# Nanobody designs against Ornithodoros salivary lipocalin

The target, salivary lipocalin from Ornithodoros: MAELWMNIVAYSMCSSPPQPRDTWKALTSTNQHYLLYASYTESRHRVDPCTHMVNIRNDTDKKMVVFQGVSYNEGSWTVDNKYILTDKPGDDQVKDYMTSAFHPQYRQHGQNYSLVFAKYGKCFILREIYDGQPNNGSTPPLQGCELWVTRDLAETKDLPCATVFKKMCGEQQQQSFNATLCCQRTTGNERPPWCAQKS

The starting nanobody, numbered sequentially along its chain: EVQLVESGGGVVQPGGSLRLSCAASGFTDSINVMHWYRQAAGIERELIASINSRGSALYVDSVKGRFTISRDNSENTMYLQMNSLRAEDTGLYYCAAVAYRGGFLHQYWGQGTLVTVSS

A model of the two together, with the target as the first chain:
């Protein structure tokens, strides 16, 4: 009886999702997004230290956001363009989807994600989608999650999205954010409060 | 130390063929996607062919049917077989390789190899 009641309550809480999530809104509510946590191991997908994205432009007609992707790799900063397509081919009602590609013409070779949680202007959680065949004919790996946060919240303790990440995606296995390193890239008026003044 | 080294460029007559190679080294993970880009004088660099780790290839219309991209995952090498070359194919050809890093595609570039198609 008690176990049945506990299961009913758990299913009700899990089966009552919030409002429809909107990937465009999540990506465009702030200009910068920092990768904080990933739930997949380094052997599956390694994340570089201080991985983040800085908005270059929004193309509303193509439902595309263009970012300058930035990360620290082996002693130097790497910068390149990232093309984020927020439409789902063949289904214009879906808003919680995106494809990360190196060029919009080649989205079929991009990585697909679902937006599983968002607090607009603050943080969001992406889950990998493996749409096609697994490599070498094996079953696909378990889908991993990524927690992205705005610049100002990247060092916040007890961030609400982090609590949701743990519940939906499990423990983090990698942490990209590094305050000392990330602040080396930030200058002047763009410096967030957690970038302590060097003394 | 990730490196991409192109080779196989040169001078060829219209209607001729060339095979470009791109040798990738220093990658600790599998290369997810590899690309060929082309830059003609006075034109922005253009992505012309792409191949993923499963061998799925994509091409722009101007090279479709004449160019074939392939890759040898055991050698970490990509090729571009260019047939029926035209004067407008003249340009600097760049290799690019994508290492997949947690939803953040990171693209590495080669230095380019020159292809000249002249009569």
């Amino acid at each position: 009886m008690a176990e049945l009641w506990m299961n009913i309550v758990a299913y009700s809480m899990c089966s009552s999702p919030p409002q429809p999530r909107d990937t465009w809104k999540a990506l465009t509510s702030t200009n910068q997004h920092y990768l904080l946590y990933a739930s997949y191991t380094e052997s599956r997908h390694r994340v570089d230290p201080c991985t983040h994205m800085v908005n270059i432009r929004n193309d509303t007609d193509k439902k595309m956001v263009v970012f300058q992707g930035v990360s620290y790799n082996e002693g130097s900063w790497t910068v390149d363009n990232k093309y984020i397509l927020t439409d789902k081919p063949g289904d214009d009602q879906v808003k919680d989807y995106m494809t990360s590609a190196f060029h919009p013409q080649y989205r079929q070779h991009g990585q697909n994600y679902s937006l599983v949680f968002a607090k607009y202007g603050k943080c969001f959680i992406l889950r990998e989608i493996y749409d096609g065949q697994p490599n070498n004919g094996s079953t696909p790996p378990l889908q991993g999650c990524e927690l992205w946060v705005t610049r100002d919240l990247a060092e916040t303790k007890d961030l609400p999205c982090a609590t949701v990440f743990k519940k939906m995606c499990g423990e983090q296995q990698q942490q990209s954010f590094n305050a000392t390193l990330c602040c080396q890239r930030t200058t002047g008026n763009e410096r967030p409060p957690w970038c302590a003044q060097k003394s | 130390e990730v490196q991409l080294v192109e080779s196989g460029g040169g001078v060829v007559q219209p209607g001729g063929s060339l095979r470009l190679s791109c040798a990738a080294s220093g990658f600790t993970d599998s290369i997810n996607v590899m690309h060929w880009y082309r830059q003609a004088a006075g034109i922005e660099r253009e992505l012309i062919a792409s191949i993923n780790s499963r061998g799925s290839a994509l091409y722009v219309d101007s090279v479709k049917g004449r160019f074939t991209i392939s890759r040898d995952n055991s050698e970490n090498t990509m090729y571009l077989q260019m047939n029926s070359l035209r004067a407008e194919d003249t340009g600097l050809y760049y290799c690019a390789a994508v290492a997949y890093r947690g939803g953040f595609l990171h693209q590495y570039w080669g230095q380019g190899t020159l292809v000249t198609v002249s009569s």

None of these binders was made or assayed, so every structure and binding effect below is a computed prediction.

## 1. Y100→W and Q107→Y

Do the CDR3 mutations Y100→W and Q107→Y affect binding at all?

Yes, they are predicted to weaken it, so the starting design remains the incumbent, the best so far. Binder Y100 hydrogen-bonds to target Q111 and E128, while binder Q107 rests against target F102. Tryptophan lacks tyrosine's hydroxyl, and a ring at 107 may crowd its neighbours. The variant has no reliably modelled pose, however, and either mutation could be responsible.

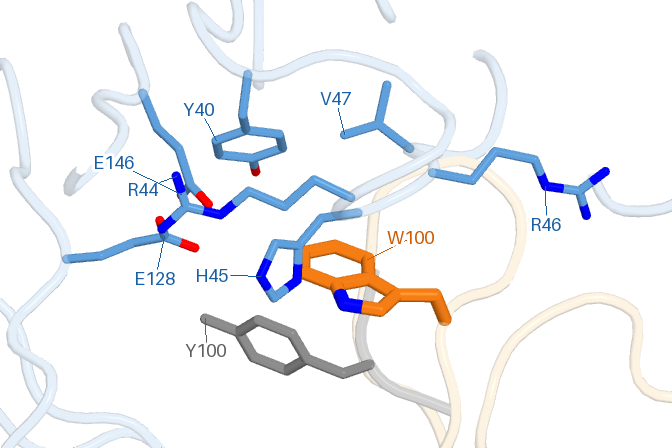
Y100→W laid onto the incumbent's pose near target H45, E128 and E146, with the old side chain gray, the new one orange and target residues blue. Here and below, any dashes link polar atoms that lie close in one sampled model; the text goes by what most predictions agree on, which may be fewer bonds.

## 2. R101→L

We need a binder at least as good as the incumbent. Does R101→L, in CDR3, clear that bar?

Yes, it is predicted to surpass it, and it becomes the incumbent. The arginine forms a salt bridge with target D48 but also sits near the positive charge of target R46. Leucine gives up both and lies against target N73, while binder S56 and V60 gain hydrogen bonds to target H109 and Y106. Relief from repulsion may outweigh the lost salt bridge in this version of the loop.

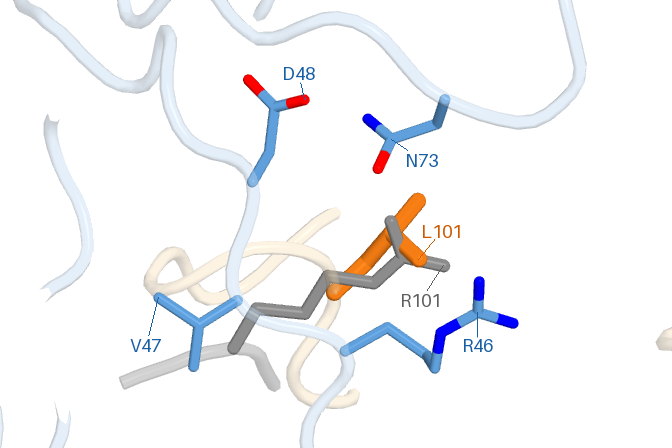
R101→L beside target R46, V47, D48 and N73.

## 3. R54→H, L58→G and L101→R

Would R54→H, L58→G and L101→R be worth keeping for binding?

No, predicted binding falls sharply, and the variant cannot be placed with confidence. In CDR2, R54 only grazes the target, but L58 nestles against target Y106, Q108 and H109. Glycine leaves no side chain to cover that loop. The third mutation reverses the previous gain, so the loss plausibly has more than one source.

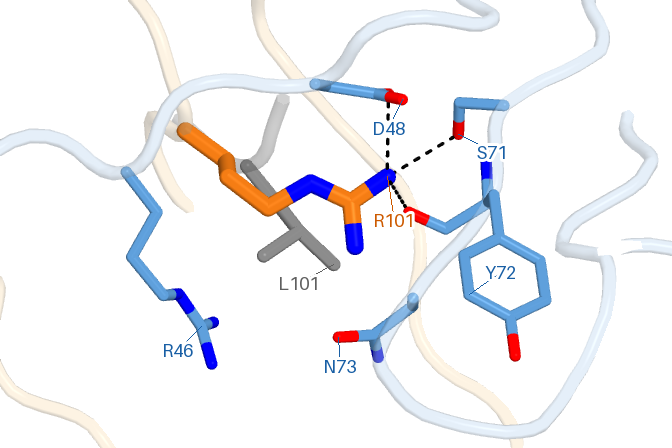
L101→R near target R46, D48 and N73.

## 4. N52→S and Q107→Y

Does pairing N52→S with Q107→Y make any difference to binding?

Yes, modelled binding is much weaker, with no trustworthy pose. In the incumbent, N52 of CDR2 touches target H109, which the shorter serine may not reach. Binder Q107 lies against target F102. Tyrosine there has now appeared in two losing designs, which makes it suspect, although neither isolates it.

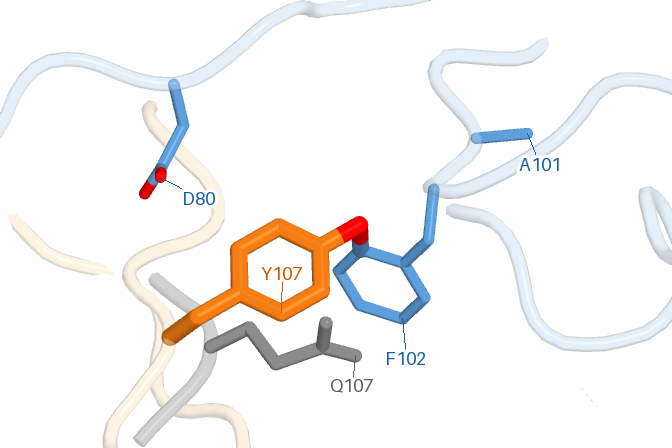
Q107→Y beside target D80, A101 and F102.

## 5. L58→K and F104→L

Does a design with L58→K and F104→L at least match the incumbent?

No, it is predicted to fall far short, and its placement is uncertain. Lysine brings a charge to the spot where binder L58 covers target Y106, Q108 and H109. In CDR3, F104 fits against target T51, G69 and W148. Leucine would fill less of that space without offering hydrogen bonds in return. Either change could account for the loss.

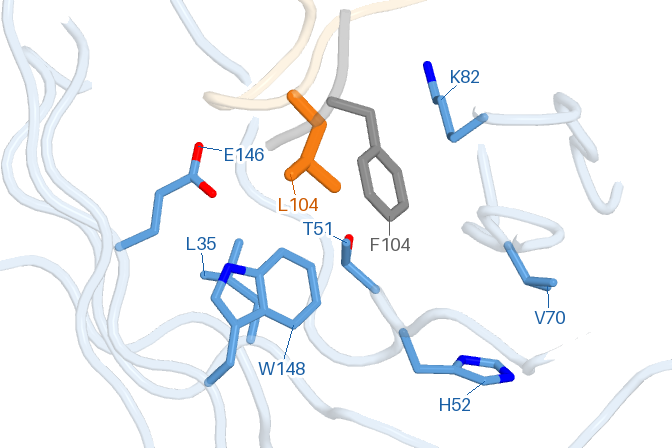
F104→L laid onto the incumbent's pose among target T51, K82, E146 and W148.

## 6. D29→F and H106→R

If D29→F and H106→R were adopted, would they earn their place?

No, computed binding drops steeply, and no dependable pose emerges. D29 in CDR1 has no lasting contact to lose. H106 in CDR3 lies on target strand residues T78 and D80 and hydrogen-bonds to the latter. Arginine might seem a natural partner for that aspartate, but its length may not suit a site that holds a compact ring.

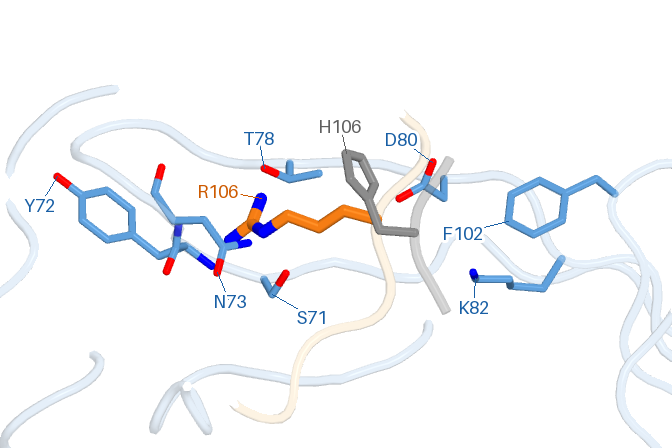
H106→R superimposed on the incumbent's pose near target S71, T78, D80 and K82.

## 7. N52→Q, S53→T and L101→D

Do N52→Q, S53→T and L101→D together do anything to binding?

Yes, they are predicted to weaken it greatly. Glutamine lengthens a side chain already touching target H109, and threonine adds a branch where the binder only brushes target N135. Aspartate puts a negative charge where leucine meets target N73, and the target's D48 or E74 might repel it. Without a credible pose, these remain conjectures.

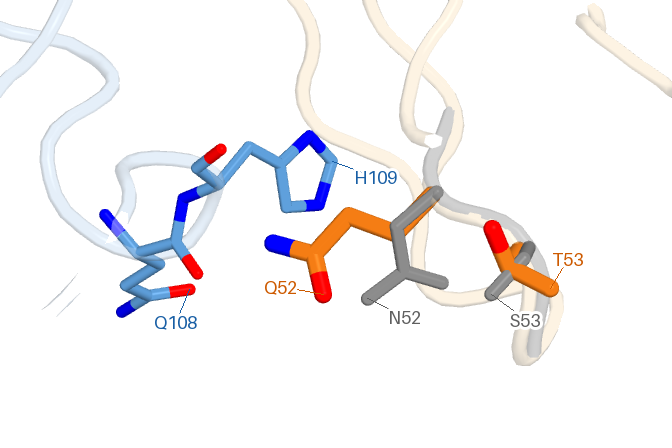
N52→Q and S53→T laid onto the incumbent's pose beside target Q108 and H109.

## 8. L101→R, F104→Q and L105→D

Is a CDR3 carrying L101→R, F104→Q and L105→D at least as good as the incumbent's?

Yes, predicted binding is far stronger, and all three mutations pass into the new incumbent. Binder Q104 keeps phenylalanine's contacts with target T51 and G69, and adds hydrogen bonds to target S71 and K82 and to the backbone of target H52 and V70. Binder R101 is again near target R46 but now forms a salt bridge with target E74. Binder D105 leans on target F102, replacing leucine's contacts with target K82 and Q111.

A reasonable inference is that glutamine satisfies polar groups that a phenyl ring can only cover, although the gain belongs to the three mutations jointly.

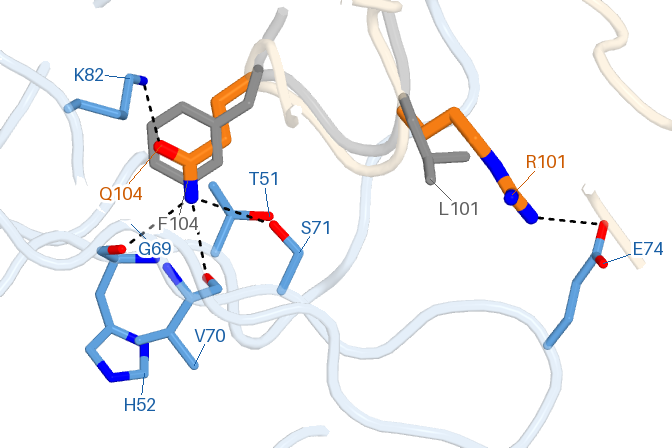
F104→Q and L101→R with target T51, H52, V70, S71, E74 and K82.

## 9. N52→T

Would N52→T alone be worth keeping?

No, predicted binding declines. Both side chains touch target H109. Elsewhere, binder S50 loses its contact with target Y106, while CDR3 gains some contacts and loses another. These mixed changes do not clearly explain the result, but the single mutation shows a computed preference for asparagine over threonine here.

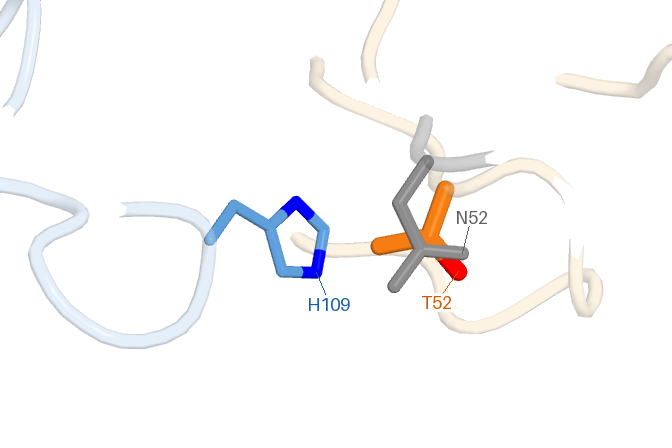
N52→T against target H109.

## 10. R54→K, L58→G and D105→G

Does binding respond to R54→K, L58→G and D105→G?

Yes, it is expected to be much weaker, and the binder finds no convincing pose. Lysine preserves the charge at a peripheral position. The glycines are more drastic: one removes the side chain covering target Y106, Q108 and H109, and the other removes the one at target F102. Lost packing and a floppier backbone are both plausible costs.

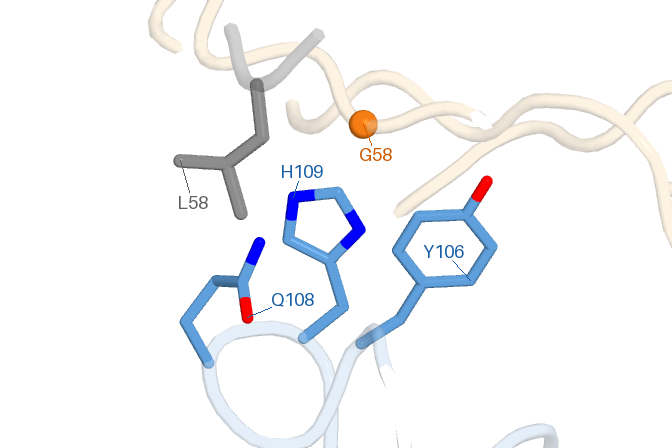
L58→G opposite target Y106, Q108 and H109.

## 11. H35→Y and D105→Q

Does a design with H35→Y and D105→Q meet the incumbent's standard?

Yes, it is predicted to exceed it, and both mutations are carried forward. H35 in CDR1 makes no consistent contact, whereas tyrosine reaches the rings of target F102 and Y106. Binder Q105 stays against target F102 and adds a backbone hydrogen bond to target K82. Nearby, binder R101 trades its salt bridge with target E74 for a hydrogen bond to target T78. Added aromatic packing and the removal of a charge beside a nonpolar ring could both help.

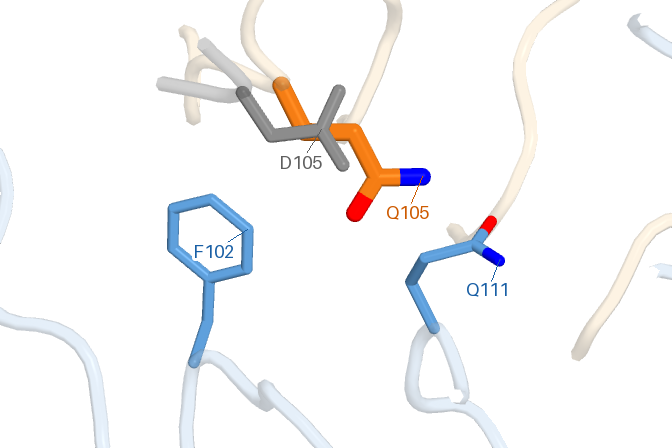
D105→Q beside target F102 and Q111.

## 12. Q104→Y and H106→Y

Are Q104→Y and H106→Y worth adopting?

No, modelled binding is far poorer. In the incumbent, binder Q104 now hydrogen-bonds to target Y40 and E146. Tyrosine loses those bonds and instead presses against target T51, G69, S71, K82 and W148. The tyrosine at binder position 106 leaves target T78 and D80 for S71 and N73, and the whole pose shifts. The larger rings seem to fit only by giving up polar anchors.

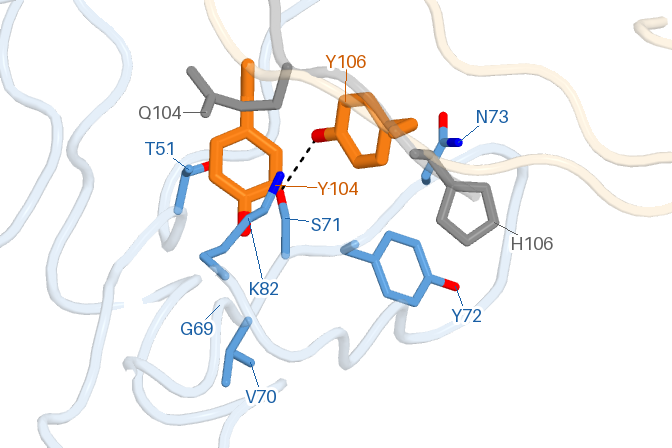
Q104→Y and H106→Y among target T51, G69, S71, N73 and K82.

## 13. S50→W and Q104→S

Do S50→W and Q104→S change binding at all?

Yes, they weaken predicted binding severely and leave the pose unresolved. The small S50 of CDR2 tucks against target Y106 and hydrogen-bonds to target H109, so there may be no room for tryptophan. Serine at 104 is still polar but probably too short to bridge target Y40 and E146. The two effects cannot be separated here.

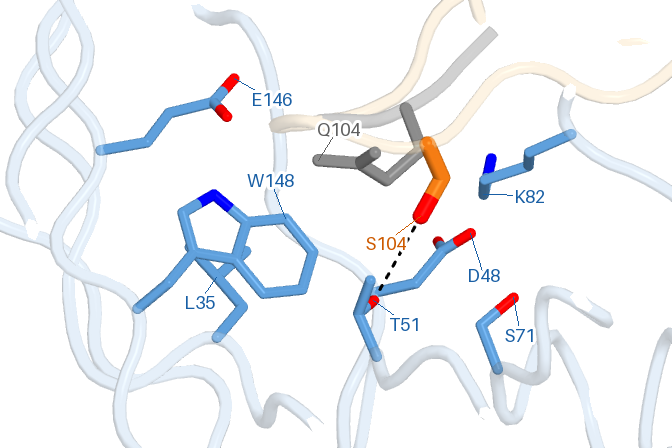
Q104→S with target T51, S71, K82, E146 and W148.

## 14. H106→R

Does H106→R by itself give a binder at least as good as the incumbent?

No, the prediction puts it far below. Arginine forms a salt bridge with target D48 but abandons histidine's hold on target T78 and D80. Its neighbours change too: binder Q104 loses its hydrogen bonds to target Y40 and E146, and binder R101 swaps its bond to target T78 for a salt bridge with target E74. The new charge pairs apparently cannot repay the disrupted network, and this time a single mutation is responsible.

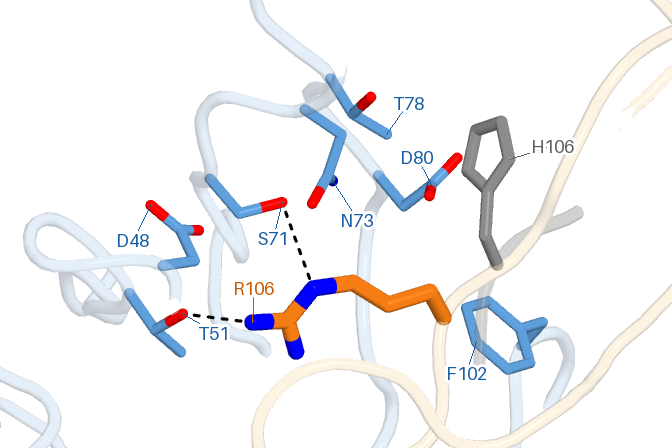
H106→R with target D48, T78 and D80.

## 15. D29→N and Q104→Y

Would binding justify keeping D29→N and Q104→Y?

No, it is predicted to decline heavily. Binder position 29 goes from no stable contact to skimming target S43, R44 and H45. Tyrosine at 104 again exchanges the hydrogen bonds to target Y40 and E146 for packing, the pose again moves, and binder H106 loses its bond to target D80. The resemblance to design 12 points toward the tyrosine without proving it the cause.

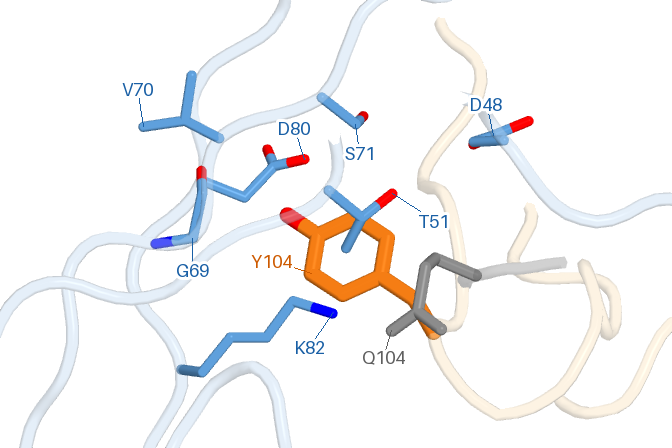
Q104→Y among target T51, G69, S71, D80 and K82.

## 16. R101→Q, Q105→M and H106→Q

Do R101→Q, Q105→M and H106→Q have any effect on binding?

Yes, computed binding is much weaker, and the pose is unreliable. In the incumbent, these three residues hydrogen-bond along the target's strand: R101 to T78, H106 to D80, and the backbone of Q105 to K82. Methionine could in principle keep a backbone bond, so the changes at 101 and 106 look likelier to be costly, though none is isolated.

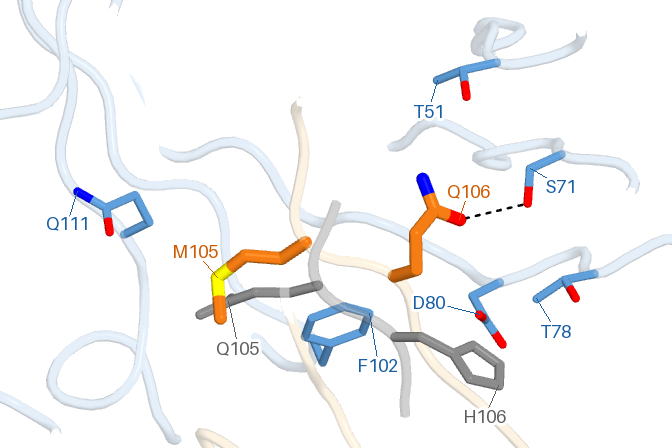
H106→Q and Q105→M near target T78, D80, F102 and Q111.

## 17. R101→S and Q104→W

Does a design with R101→S and Q104→W clear the incumbent's bar?

No, it is predicted to miss by a wide margin. Serine hydrogen-bonds to target N73 but lacks arginine's bond to target T78. Tryptophan keeps a bond to target E146, loses the one to target Y40, and lodges among target M53, K82, I84, M98, S100 and W148. These contacts look respectable and do not readily explain so large a loss.

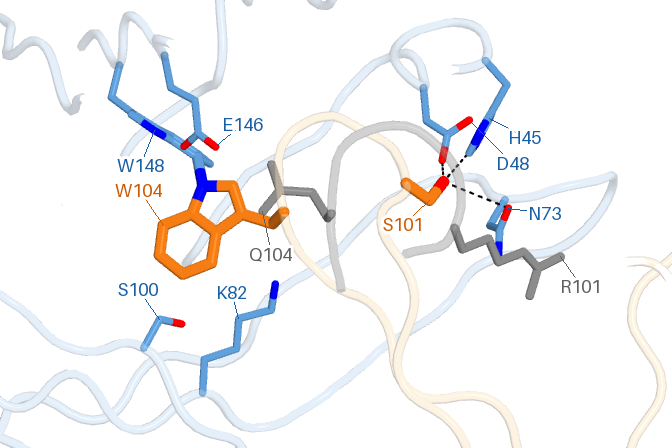
Q104→W and R101→S with target N73, K82, S100, E146 and W148.

## What the target wants

Design 11 is the best overall, with far stronger predicted binding than the start and a confidently modelled interface. Its net mutations are H35→Y, F104→Q and L105→Q, since position 101 returns to arginine.

Its sequence: EVQLVESGGGVVQPGGSLRLSCAASGFTDSINVMYWYRQAAGIERELIASINSRGSALYVDSVKGRFTISRDNSENTMYLQMNSLRAEDTGLYYCAAVAYRGGQQHQYWGQGTLVTVSS

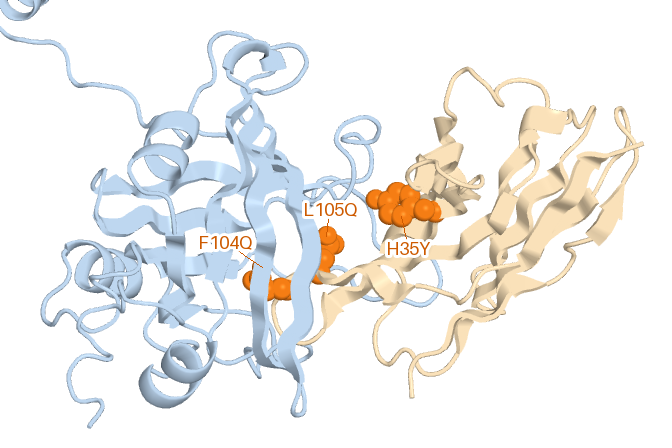
The final complex, with the target pale blue, the binder pale orange and the side chains that differ from the start as orange spheres.

The predictions favor close packing around the target loop bearing F102, Y106 and H109. The binder supplies an aromatic ring at 35, a leucine at 58, and small polar side chains at S50 and N52. Asparagine beats threonine at 52 directly, while support for the others comes from combined mutations.

In CDR3, they favor well-placed hydrogen bonds: binder Y100 to target Q111, binder Q104 to target Y40 and E146, and binder H106 to target D80. Neutral glutamines at 105 and 107 rest on target F102 while their backbones bond to the target's strand. Position 101 depends on context, with leucine preferred in the starting loop and arginine reaching target T78 in the best design.

The predictions disfavor arginine at 106 most clearly. Designs with glycine or lysine at 58, with tyrosine, tryptophan, leucine or serine at 104, or with extra bulk at 50, 100 or 107 also lose, always alongside other mutations. Larger rings and new salt bridges are best avoided wherever they displace the CDR3 hydrogen bonds.